The target is a 60S ribosomal protein from the 50 kb inversion clade.

Target sequence: MVAAKKTKKTHESINNRLALVMKSGKYTLGYKTVLKSLRSSKGKLIIIANNCPPLRKSEIEYYAMLAKVGVHHYNGNNVDLGTACGKYYRVCCLSIIDPGDSDIIKTMPTEQ

Starting minibinder: DEAERRFRRRISRSEFVRRLRRFLRRRGVTVSESQARIFYLVLMRIYVREGGEPMSESEFEEFYRKYMEYQYRIAKIQ

Predicted structure:
Amino acid sequence: MVAAKKTKKTHESINNRLALVMKSGKYTLGYKTVLKSLRSSKGKLIIIANNCPPLRKSEIEYYAMLAKVGVHHYNGNNVDLGTACGKYYRVCCLSIIDPGDSDIIKTMPTEQ
Amino acid sequence: DEAERRFRRRISRSEFVRRLRRFLRRRGVTVSESQARIFYLVLMRIYVREGGEPMSESEFEEFYRKYMEYQYRIAKIQ
Repeated sequence: MVAAKKTKKTHESINNRLALVMKSGKYTLGYKTVLKSLRSSKGKLIIIANNCPPLRKSEIEYYAMLAKVGVHHYNGNNVDLGTACGKYYRVCCLSIIDPGDSDIIKTMPTEQ
Repeated sequence: DEAERRFRRRISRSEFVRRLRRFLRRRGVTVSESQARIFYLVLMRIYVREGGEPMSESEFEEFYRKYMEYQYRIAKIQ
């Protein structure tokens, strides 16, 4: 099956869906608050930038597995992800608490 | 940091790396030494984040075994 084909189409859809979460939903950005959202069972989907330090990535993945929350590995670095969130700073990871009007949780390819 | 020192006293990095690599290898999974060292740091951070309180020998072994089983499960899926 061709993962590259899905990646291209999903990448464009992901940024638009993420922007809608930023406008209409609830979320948290950054390593510490992402972990907190997982430990309190509030996070619904985790997105991790491709340059997130391996230690942080592994820790987030473990807590996500315990909480049964999907993790999406974003096809961009923390600058790209920050821009997708409409921010002027880098975002290495984020947690979606309420997708609002976005269908991002239903349409996001994740590893479980 | 007292919690980190408490964790290191229960198991050193080198001992953890040896145990994890052996555990996985017996089950058909190979991980590099560098990856196993990252897993040691992850386990230490989990220990500290969950309070870093003293554990009985059996409590620590359960904590440690659960993490190794998780690593096996993740590796088996991939």

All structures and binding outcomes here are computational predictions, not measurements.

## Variant 1: V42->Y/R49->H

V42->Y/R49->H, in the binder's third helix, ranks worse than the starting design, our initial reference. V42 sits against target L55, S58 and E59, while R49 hydrogen-bonds to target Y31 and forms a salt bridge with E59. The variant cannot be placed reliably. Tyrosine may crowd the site, or histidine may fail to replace arginine's reach and charge.

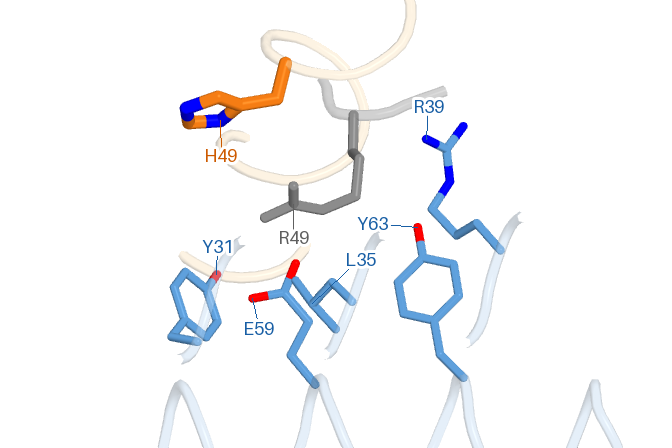
R49->H on the reference pose near target Y31, R39, E59 and Y63, with the old side chain gray, the new one orange and target residues blue. Dashes in these pictures mark polar contacts in a single prediction; a bond that most other predictions lack is treated as absent in the text.

## Variant 2: I38->A/R49->F

Predicted affinity decreases with I38->A/R49->F. Binder I38, also in helix 3, only grazes target L55, whereas R49 supplements its polar bonds by lying against target L35, R39 and Y63. No dependable binding mode emerges. Losing arginine's bonds is a plausible cause, though neither substitution is isolated.

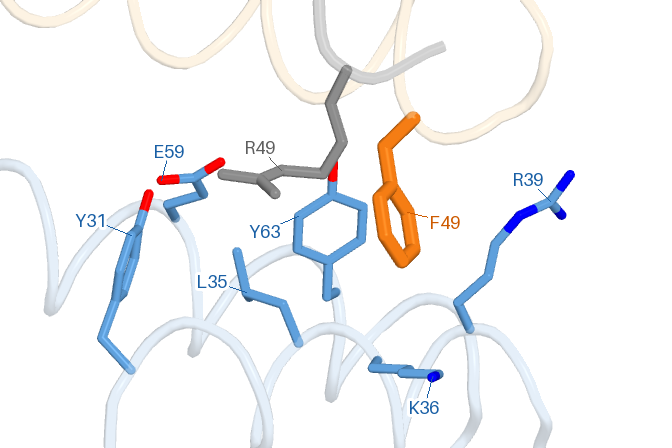
R49->F among target Y31, L35, R39, E59 and Y63.

## Variant 3: F63->L

F63->L, in helix 4, leaves the ranking essentially unchanged and is not kept. The phenylalanine makes no consistent target contact and leucine only brushes target Y62, so little seems to be gained or lost.

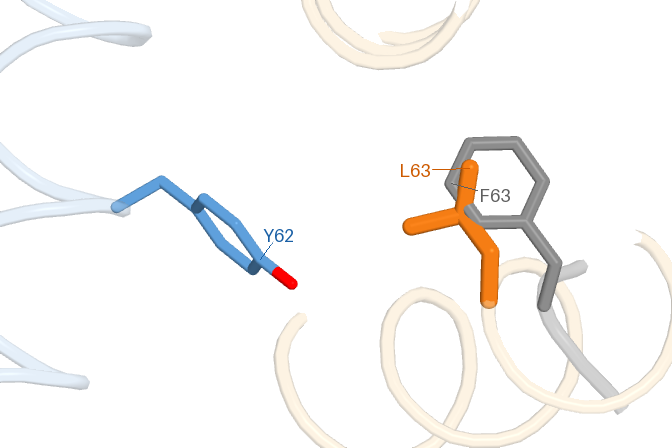
F63->L beside target Y62.

## Variant 4: L41->E

L41->E, in helix 3, ranks better and becomes the reference. Both side chains merely skim target L55, so direct contact does not explain the gain. Elsewhere, binder I38 settles against target P54 and binder R49 leaves target L35, suggesting a small shift in how the helix sits.

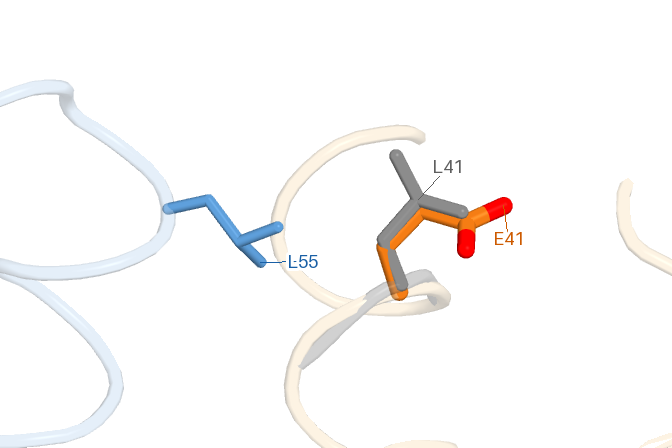
L41->E next to target L55.

## Variant 5: E41->R/R73->Y

With E41->R/R73->Y, predicted affinity decreases. Both original residues are peripheral: E41 lightly contacts target L55, and R73, in helix 4, does the same with target M65. The variant's placement is uncertain. Reversing the charge at 41 may undo glutamate's benefit, but the tyrosine could also be responsible.

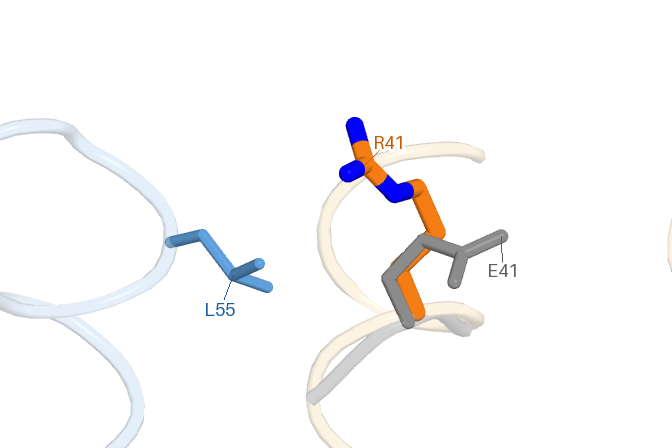
E41->R beside target L55.

## Variant 6: I74->K

I74->K increases predicted affinity and is carried forward. In helix 4, the isoleucine has no lasting hold on the target. Lysine lies along target E61 and forms salt bridges with target E61 and E111. A long, positive side chain appears to suit this acidic patch, even though binder Y70 loses a hydrogen bond to the backbone of target Y62.

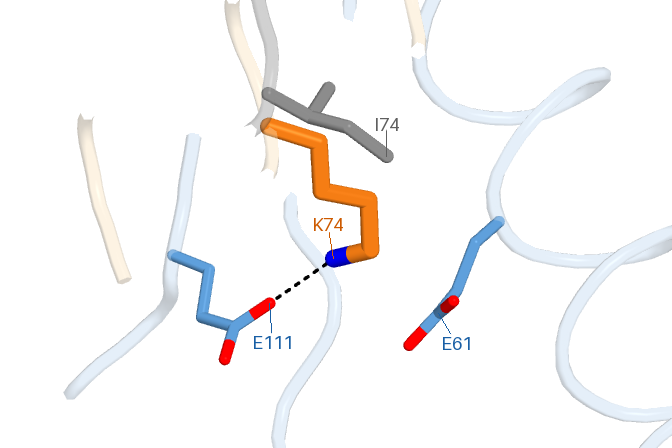
I74->K with target E61 and E111.

## Variant 7: R45->F/Y70->M

R45->F/Y70->M ranks far worse. In the reference, R45 in helix 3 hydrogen-bonds to target Y31 and pairs with target E59, while Y70 in helix 4 rests on target Y62 and M65. The variant yields no trustworthy complex. Phenylalanine cannot make arginine's polar bonds and methionine lacks tyrosine's flat ring, so either could contribute.

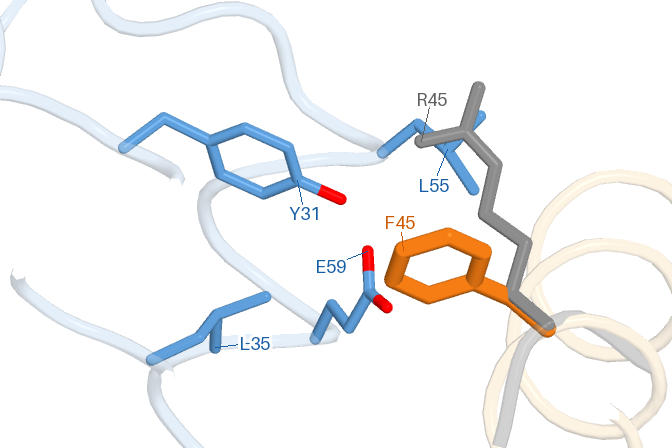
R45->F on the reference pose, with target Y31, L35, L55 and E59.

## Variant 8: I38->H/Y67->V

The pair I38->H/Y67->V lowers predicted affinity. Histidine retains the contacts with target P54 and L55 and adds a hydrogen bond to S58, and valine in helix 4 still meets target Y62. However, binder V42 leaves target L55, and binder R45 loses packing against target E59 and approaches the positive target R56. These changes may outweigh the new bond.

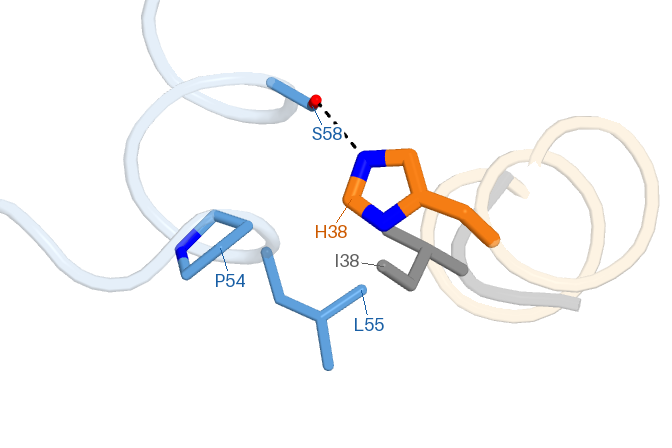
I38->H near target P54, L55 and S58.

## Variant 9: I46->L/E50->K

Predicted affinity decreases sharply for I46->L/E50->K, both in helix 3. Leucine preserves isoleucine's contacts with target Y62 and Y63. Lysine, however, gives up glutamate's salt bridge to target R39 and hydrogen bond to target Y63, and binder R49 now faces R39 as an unfavorable like charge. The charge reversal is the likelier culprit.

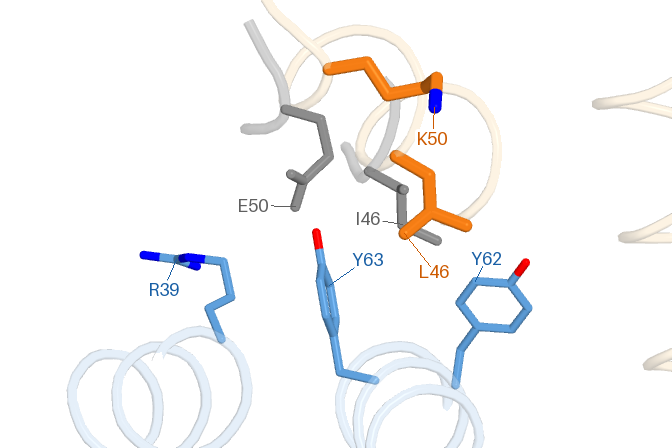
I46->L/E50->K with target R39, Y62 and Y63.

## Variant 10: E50->W/Q78->K

E50->W/Q78->K ranks far below the reference. Binder E50 normally engages target R39 and Y63, and Q78, at the binder's C-terminus, hydrogen-bonds to target E111. The new contacts cannot be read with confidence, but bulky, neutral tryptophan cannot supply a salt bridge, which may explain the drop.

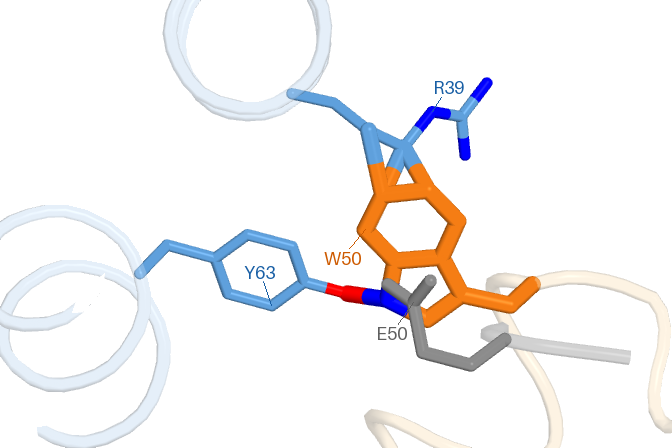
E50->W beside target R39 and Y63.

## Variant 11: I38->T

On its own, I38->T ranks worse. Isoleucine covers target P54 and L55, while threonine reaches only L55. This nonpolar patch seems better served by the larger, fully hydrophobic side chain.

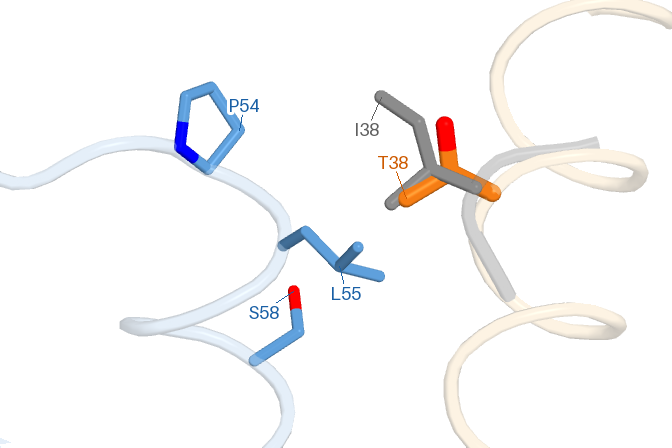
I38->T near target P54, L55 and S58.

## Variant 12: R73->K

Predicted affinity holds about level with R73->K, and the reference stays. Arginine's faint contact with target M65 disappears while the positive charge remains, suggesting that this contact contributes little.

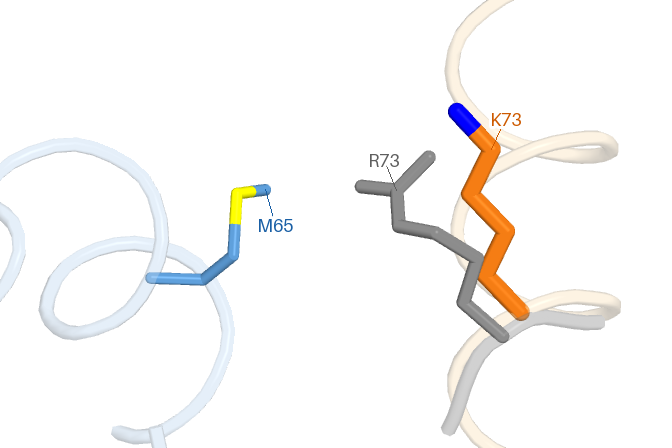
R73->K next to target M65.

## Variant 13: R45->I

R45->I causes a large decrease in predicted affinity. Isoleucine still touches target L55 but loses the hydrogen bond to target Y31 and the salt bridge to E59. Neighbors loosen too: binder V42 leaves target E59, binder I46 leaves target Y63, and binder R49 loses a backbone hydrogen bond with target R39. Hydrophobic contact alone appears insufficient here.

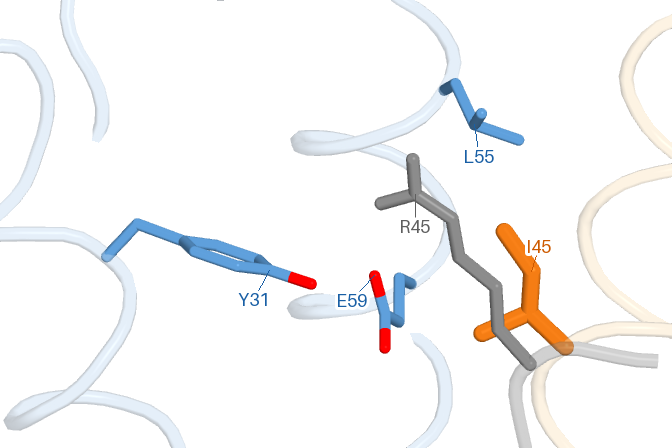
R45->I among target Y31, L55 and E59.

## Variant 14: R45->K/I46->A

R45->K/I46->A ranks better, and both substitutions join the reference. Lysine stays positive but only grazes target L55 and E59, without arginine's hydrogen bond or salt bridge. Alanine still meets target Y62 and Y63, and binder V42 trades target L55 for Y62. The smaller residue at 46 may let the helix settle closer, though the credit cannot be divided.

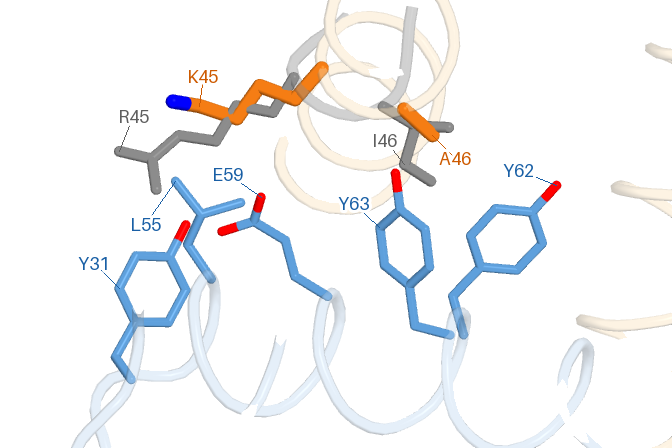
R45->K/I46->A with target Y31, L55, E59, Y62 and Y63.

## Variant 15: E50->M

With E50->M alone, predicted affinity decreases steeply. Methionine has similar length to glutamate but no carboxylate to offer target R39 and Y63, and the binder no longer docks convincingly. This isolated change supports the inference that those polar bonds are central.

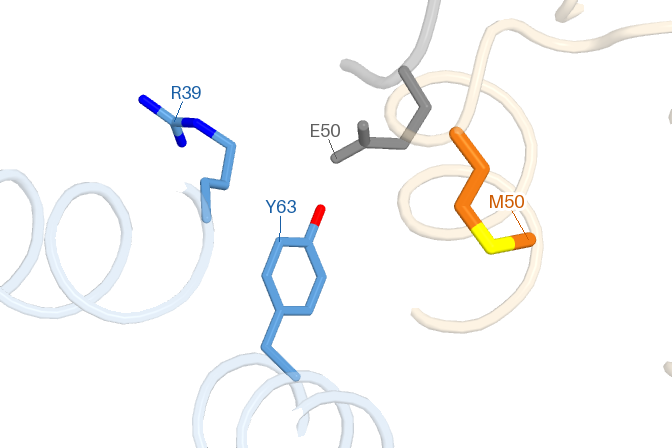
E50->M beside target R39 and Y63.

## Variant 16: E61->Q/A75->Y

E61->Q/A75->Y, in the binder's fourth helix, ranks far worse. Neither position consistently touches the target before or after. Binder K74 loses its packing against the target's own E61, but the contacts do not account for so large a drop.

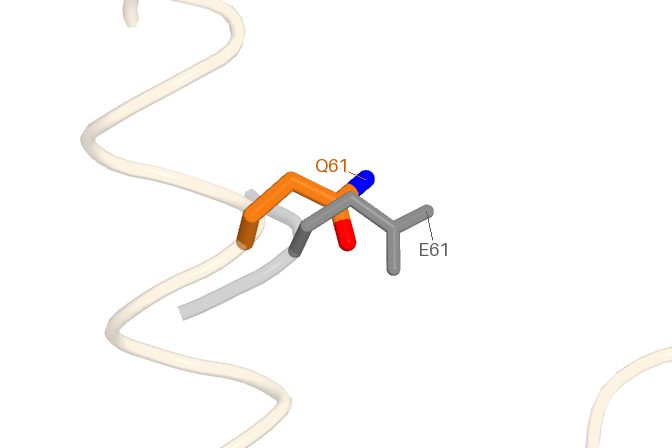
Binder E61->Q, with no target residue close enough to draw.

## Variant 17: K74->N

K74->N decreases predicted affinity. Shorter and neutral, asparagine only just reaches target E61 and loses lysine's salt bridges to target E61 and E111. Since isoleucine also ranks below lysine, charge and reach probably matter here.

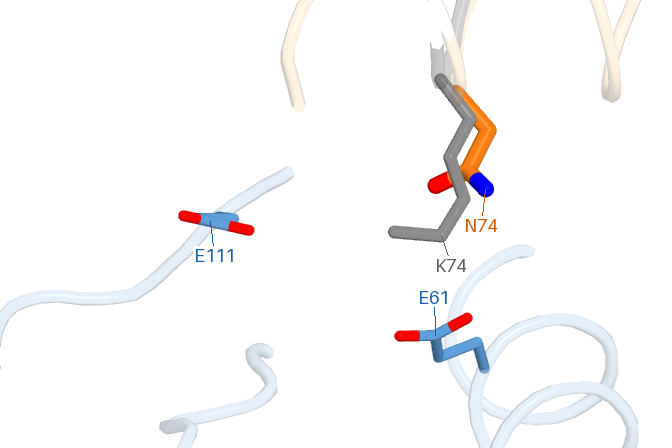
K74->N near target E61 and E111.

## Variant 18: F63->I

Predicted affinity increases with F63->I, which is kept. Phenylalanine brushes target Y62 in this reference, while isoleucine has no persistent target contact. Elsewhere, binder K45 now lies against target E59. Because leucine made little difference in the starting design, the effect may be indirect and depend on side-chain shape or the accumulated substitutions.

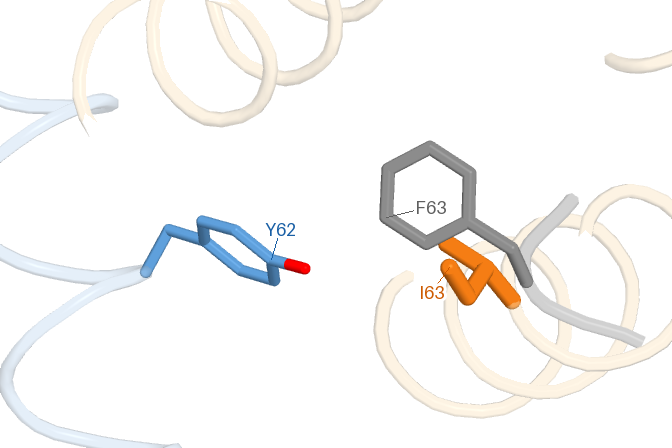
F63->I beside target Y62.

## What the target wants

The best design, variant 18, carries L41->E/R45->K/I46->A/F63->I/I74->K. It ranks far better than the start, and its interface is confidently predicted.

Final sequence: DEAERRFRRRISRSEFVRRLRRFLRRRGVTVSESQARIFYEVLMKAYVREGGEPMSESEFEEIYRKYMEYQYRKAKIQ

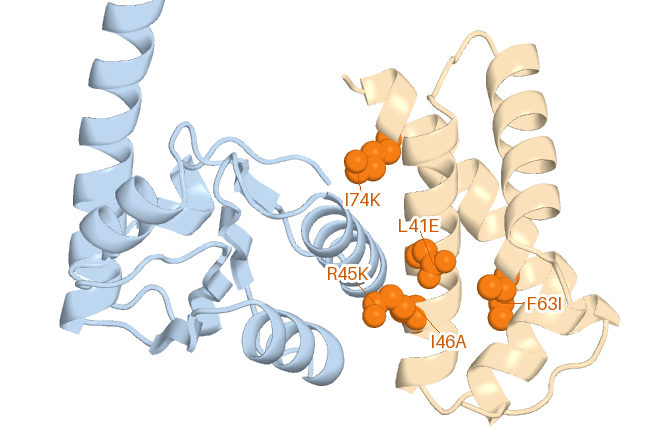
The final complex, with the target pale blue, the binder pale orange and side chains that differ from the start as orange spheres.

The predictions favor complementary charges around a nonpolar center. Binder E50 pairs with target R39, R49 with target E59, and K74 with target E61. Binder position 45 does best with a positive side chain, even without a direct salt bridge.

For packing, they favor hydrophobic I38 against target P54 and L55, with binder V42, A46, Y67 and Y70 gathered around target Y62. Those four positions, like R49, are changed only in pairs, so their individual needs are less certain. Binder E41 and I63 appear to help indirectly.

In the binder, the predictions argue against removing the acid at 50, putting a hydrophobic residue at 45, neutralizing 74, or making 38 smaller and more polar. More tentatively, they also disfavor an aromatic ring in place of R49.